The starting design is a 93-residue minibinder that rests two helices and their connecting loop against its target, an Activator of Hsp90 ATPase 1 family protein from Actinomycetota.

Target sequence: MPPNDPHAHTASIAVDASPDDAFAFMASGRLQTHWALGSWDREHVEGDVYRGTSLWDGSDLYVRVTGHPELRLVDYAVGPDPDALRRVVEARVVDRAELGHDDGGSVITLTVWRTRDERPDSWARTFHAFQTEVHLIRGRLDSSSALAVGRRAREASDHGA

Starting binder: SARSLMISIIKILINVLKTDPVDNFLPVAKSLLKLLDETKDEDYREFRRSLQIIAADYEDFASREGSGGSRKEIIKKLEKELEAEEKEEAEDE

Modelled complex:
């Protein structure tokens, strides 16, 4: 069924990572090269701004990444002009324990809001791009050496404490 | 261009096979196929068909041999496809 929400697309996935680890991953501009299709081959520019290559046409796309740790929320401001970025994408991390689950992990939800300029065919492709991205996110978080190292480091510290 | 996108998709799939858990290739491949369907461009028709065959091969290998062996064989198929597309890109200049 083609996505036809005129305002937003969302994509969600459960991951094994703790909420803190999932948030740190999503808030890292450098690590976005592992999952962000619209901003591939990411290079740091300055501050919290990164430049990547659009999967669709090979053009430069800039992203400012802003983390809100108390909400486990990450804003992504995107655009072709680093001086005029639009905050149209965000990631929310929810602790599965807060949803009543007892098996750990997190849920990550990506949201993209439709801009005035978005063409209908591009909007339909964006839905499937975000569905792809949540799988890439899970793949890196559930297999990542950073995730595995962080989990083991915390377990070792707890035993030594 | 269509070829640049195809090259990028192949590189994404190779990376998934090399770095992600064994159960992540099919979901990524299937969602990328749906993305190509929405592009509605005949330039992708043969590429989309090739990816469908590769996904079916991966699923078949995984059901018989486990994911380790199927990863290496699928990586080789994707690397061969990548080489062919990169050669065609150079000739288009």

The binder's first helix lays Leu5, Ser8 and Ile12 on a hydrophobic patch formed by target Leu37, Trp40, Leu55, Trp56 and Leu136. Its second helix and loop follow a target helix from Arg125 toward Ser143. All structures and binding effects here are computed, not measured.

## Variant 1

Problem: Briefly, what do I12E, P21V and D23L do to binding?

Solution: They impair predicted binding, leaving no reliable pose. Binder Ile12 originally touches target Leu37, Trp40 and Leu136, where a charge is probably unwelcome, though the two loop substitutions may share the blame.

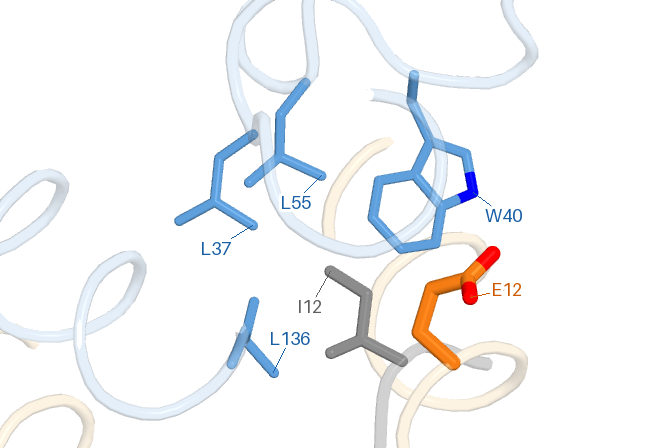
I12E overlaid on the earlier pose, with the old side chain gray, the new one orange, and target Leu37, Trp40 and Leu136 blue. Throughout, dashed lines are the polar contacts of just the one model drawn; the text counts only contacts that most of the models share.

## Variant 2

Problem: In which direction does S31A push binding?

Solution: Downward, by prediction, and the binder's placement becomes uncertain. Alanine lacks the hydroxyl with which second-helix Ser31 hydrogen-bonds to target Thr132, suggesting that this bond matters.

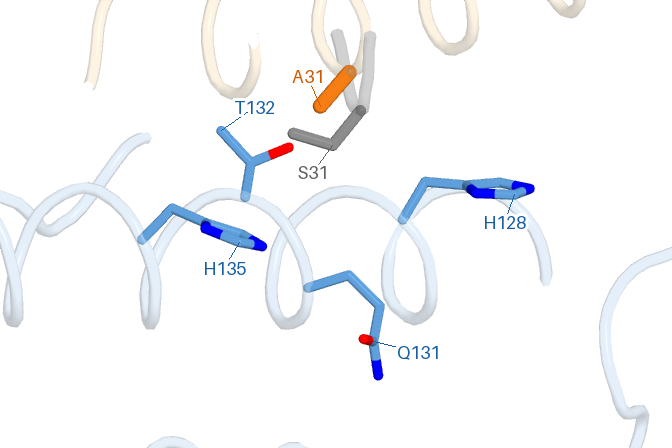
S31A beside target Thr132 and His135.

## Variant 3

Problem: What's the verdict on P21L with D23Y?

Solution: Unfavourable, with weaker predicted binding and no dependable pose. In the starting loop, Pro21 meets target Gly139 and Ser143, while Asp23 grazes target Arg138. Losing either proline's rigidity or aspartate's charge could be responsible.

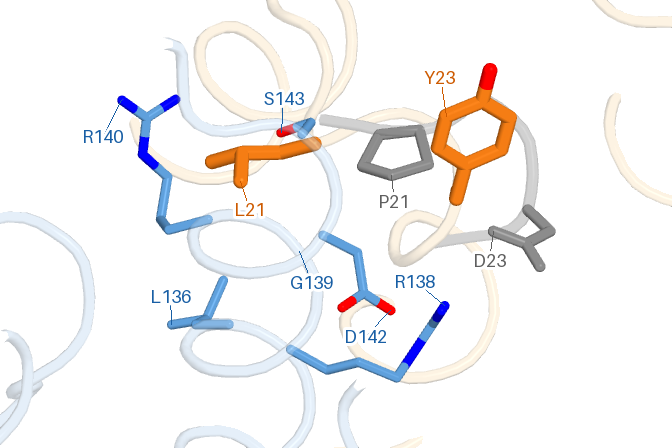
P21L and D23Y on the earlier pose, near target Arg138, Gly139 and Ser143.

## Variant 4

Problem: In short, how do V28L and L32Q affect binding?

Solution: They are predicted to impair it, and no clear pose emerges. Second-helix Val28 and Leu32 originally contact target Leu136 and Thr132, respectively. Extra bulk at one or polarity at the other may spoil the fit.

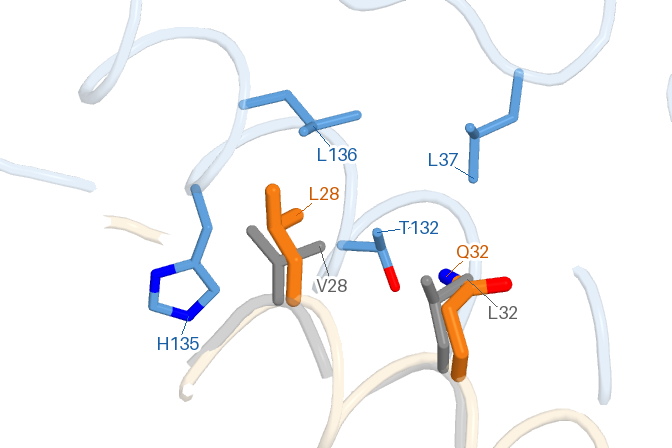
V28L and L32Q on the earlier pose, facing target Thr132 and Leu136.

## Variant 5

Problem: Which way does I12G move binding?

Solution: Down, in the model, with the pose unresolved. Glycine removes the binder side chain that reaches target Leu37, Trp40 and Leu136, and may also loosen the first helix.

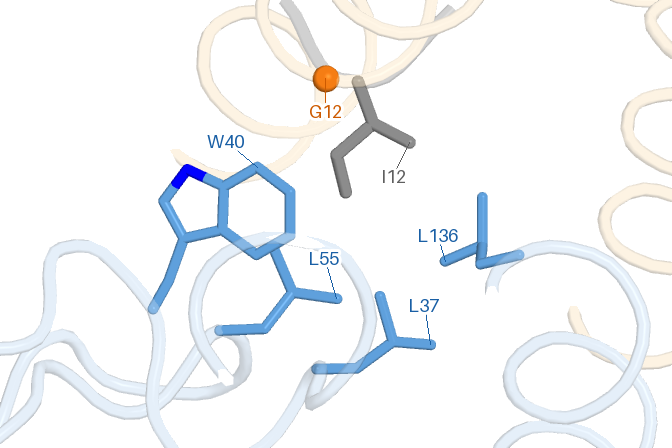
I12G on the earlier pose, among target Leu37, Trp40 and Leu136.

## Variant 6

Problem: How should we judge I12M with L35M?

Solution: Unfavourably: predicted binding weakens, and placement is unreliable. Binder Ile12 starts on the hydrophobic patch, and Leu35 against target His128 and Ala129. Flexible methionine may fit either site less snugly than a branched side chain.

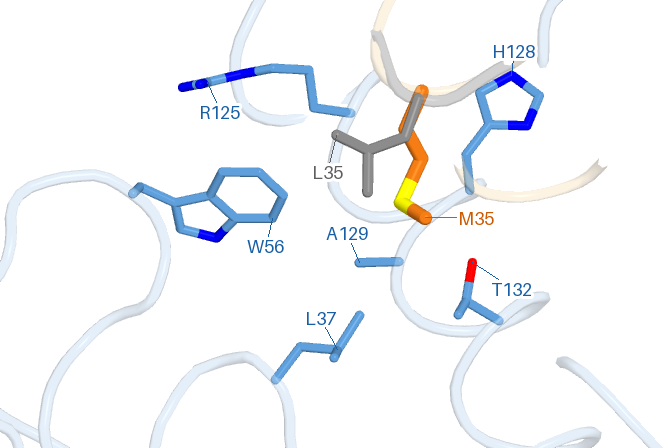
L35M on the earlier pose, near target His128 and Ala129.

## Variant 7

Problem: Briefly, what does D23L alone do?

Solution: It impairs modelled binding and leaves no trustworthy pose. Binder Asp23 only brushes target Arg138, so contacts explain little. Its charge or its influence on loop shape may matter.

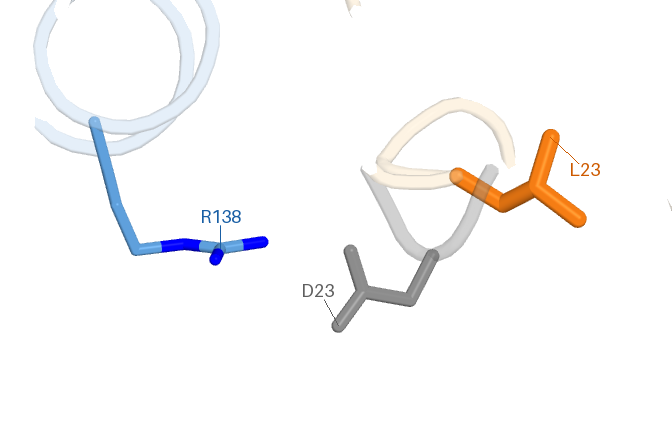
D23L on the earlier pose, beside target Arg138.

## Variant 8

Problem: In which direction does N24D push binding?

Solution: Nowhere much; predicted binding stays put. Loop residue Asn24 hydrogen-bonds to the backbone of target His135. Aspartate bonds to and rests against that histidine, adding a salt bridge to target Arg138, while binder Pro21 loses target Gly139. Gains and losses may cancel, and the starting design remains the best design so far.

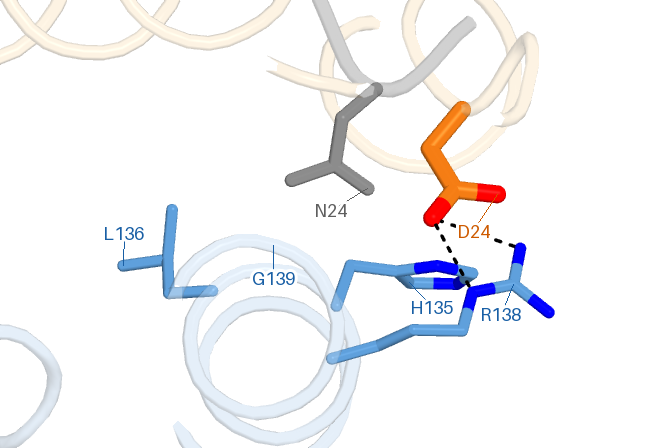
N24D beside target His135 and Arg138.

## Variant 9

Problem: What's the verdict on E38A?

Solution: Very favourable: predicted binding improves greatly. Second-helix Glu38 leans on target His128, whereas alanine sits against target Ala124 and Arg125. A small, helix-friendly side chain plausibly fits better here, although binder Pro21 loses target Gly139. This becomes the best design so far.

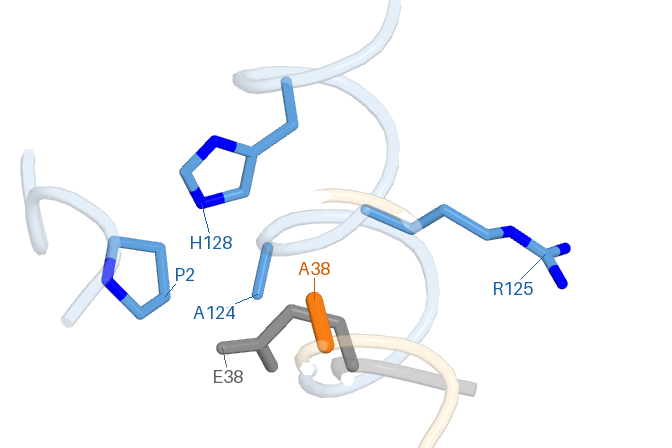
E38A near target Ala124, Arg125 and His128.

## Variant 10

Problem: In short, what does adding S8Y and P21D do?

Solution: It improves predicted binding. First-helix Ser8 touches only target Leu55; tyrosine also reaches Leu37 and Trp40, while binder Ile12 gives up Trp40. In the loop, Asp21 keeps proline's contact with target Ser143 and adds hydrogen bonds to Ser144. Either substitution could supply the gain, and both are carried forward.

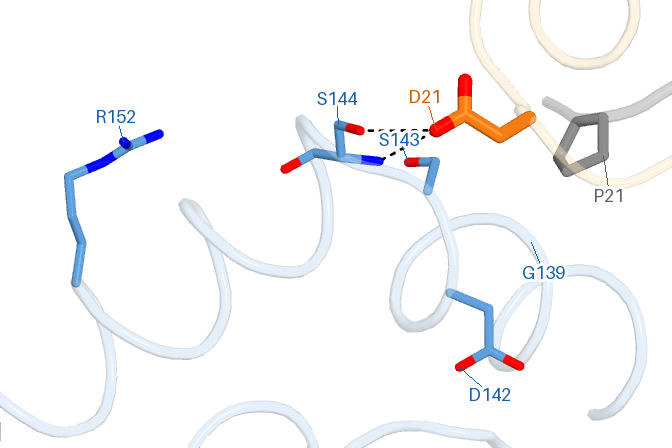
P21D beside target Ser143 and Ser144.

## Variant 11

Problem: Where do I12V, T19N and N24Y send binding?

Solution: Sharply downward, by prediction. Binder Val12 retains target Leu136, but replacing Thr19 sacrifices a hydrogen bond to target Arg140. Binder Tyr24 trades bonds to target His135 and Arg138 for one to Asp142 plus nearby packing, and binder Asp21 loses contacts with target Ser143 and Ser144. Disrupted bonding around the loop is a plausible cause, though no substitution is isolated.

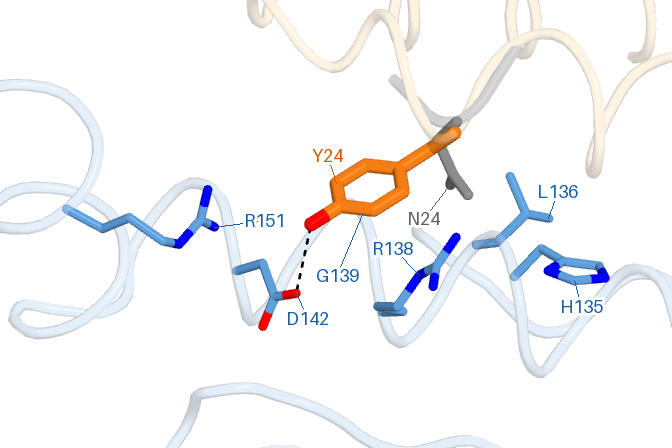
N24Y among target His135, Arg138 and Asp142.

## Variant 12

Problem: How should we judge L32A with L35F?

Solution: Very unfavourably, with much weaker predicted binding and no credible pose. In the best design so far, Leu32 covers target Thr132, and Leu35 meets target Trp56, His128 and Ala129. Alanine may leave a gap, phenylalanine may crowd its site, or both.

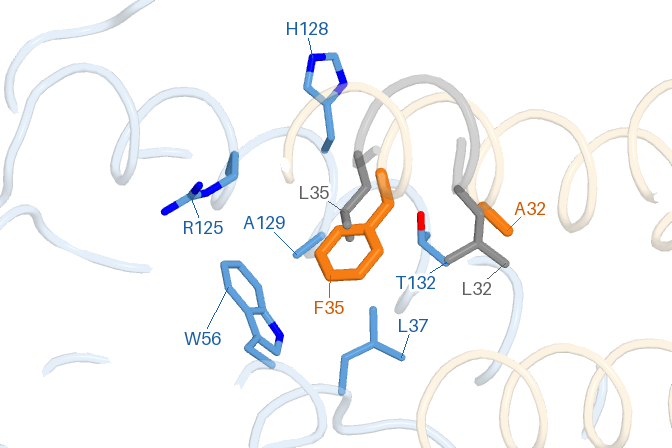
L32A and L35F facing target Trp56, His128 and Thr132.

## Variant 13

Problem: Briefly, what does N15S do to binding?

Solution: It impairs it, in the model. First-helix Asn15 scarcely reaches target Arg140, whereas serine hydrogen-bonds to it, and binder Ile12 regains target Trp40. These apparent gains do not explain the decline.

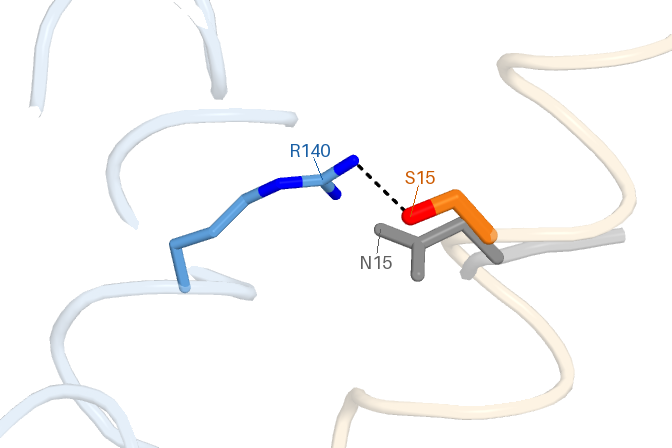
N15S beside target Arg140.

## Variant 14

Problem: Which way does A38Q push binding?

Solution: Downward, as computed. Binder Gln38 keeps alanine's contacts with target Ala124 and Arg125 and adds His128. Both glutamine and glutamate trail alanine, suggesting that length, more than charge alone, is the difficulty.

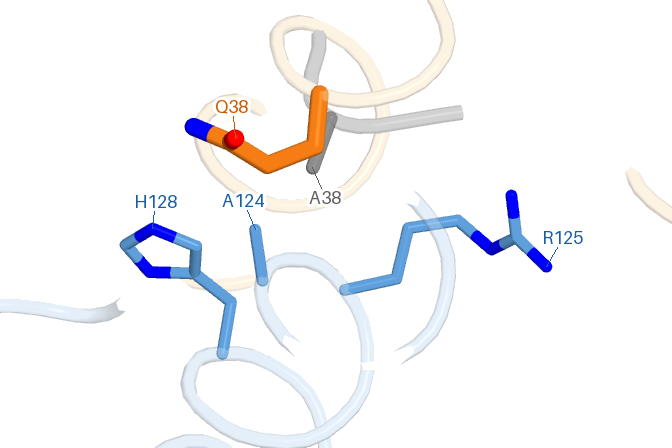
A38Q near target Ala124, Arg125 and His128.

## Variant 15

Problem: What's the verdict on V28A?

Solution: Strongly unfavourable, with far weaker predicted binding. Binder Val28 nestles against target His135 and Leu136, which alanine only skims. The two lost methyl groups probably provide important hydrophobic packing.

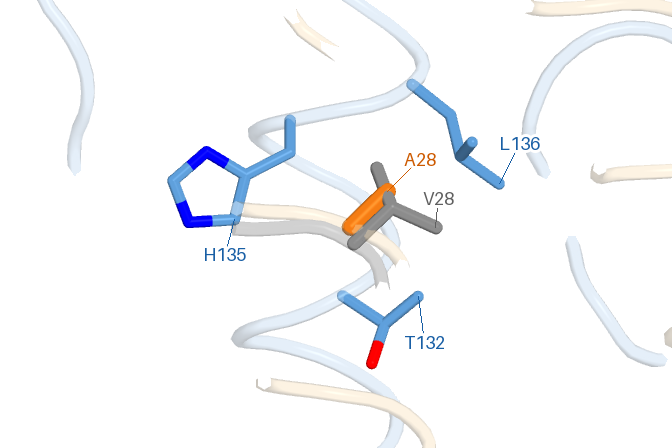
V28A facing target His135 and Leu136.

## Variant 16

Problem: In short, how do S4Y, L5P and Y8V affect binding?

Solution: They improve predicted binding. Near the first helix's start, Ser4 has no stable contact, but tyrosine reaches target Leu55, Asp57 and Gly58. Binder Pro5 keeps target Trp56 and releases Leu55, while binder Val8 keeps target Trp40 and Leu55 and releases Leu37. Binder Thr39 also gains Trp56. The new aromatic contact may outweigh these losses, and proline is often tolerated early in a helix, but credit belongs to the group. All three are kept.

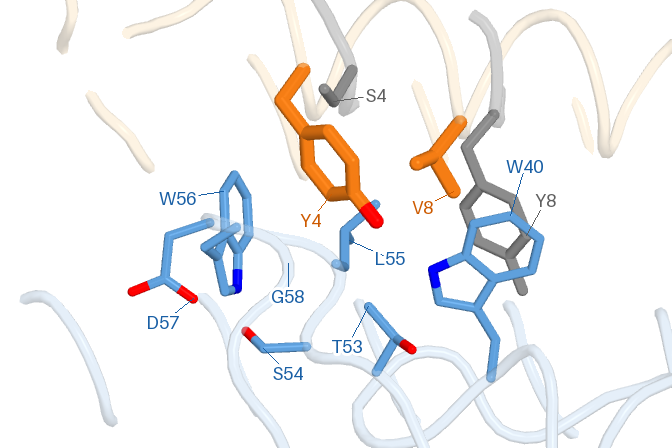
S4Y and Y8V near target Trp40, Leu55 and Asp57.

## What the target wants

Variant 16 is the overall best, carrying S4Y, L5P, S8V, P21D and E38A. Its modelled interface is confident, and its predicted binding is far better than the starting design's.

Final binder: SARYPMIVIIKILINVLKTDDVDNFLPVAKSLLKLLDATKDEDYREFRRSLQIIAADYEDFASREGSGGSRKEIIKKLEKELEAEEKEEAEDE

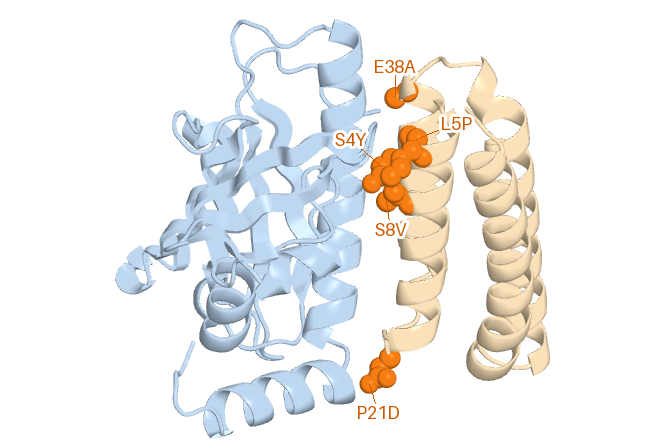
The final complex, with the target pale blue, the binder pale orange and the substituted side chains as orange spheres.

Along the binder's first helix, the predictions favor hydrophobic cover for target Trp40, Leu55, Trp56 and Leu136, supplied by Tyr4, Pro5 and Val8 as a set, together with Ile12. The second helix offers the clearest single-position evidence: valine at 28 against target His135 and Leu136, serine at 31 to bond with target Thr132, and small alanine at 38 beside target Arg125. Binder Leu32 and Leu35 seem worth keeping, though they change only in combinations.

Around the loop, the predictions favor polar side chains: binder Thr19 and Asp20 facing target Arg140, aspartate at 21 and 23, and asparagine or aspartate at 24. They disfavor glycine at 12, serine at 15, leucine at 23, alanine at 28 or 31, and long polar side chains at 38, even where a substitution adds a contact.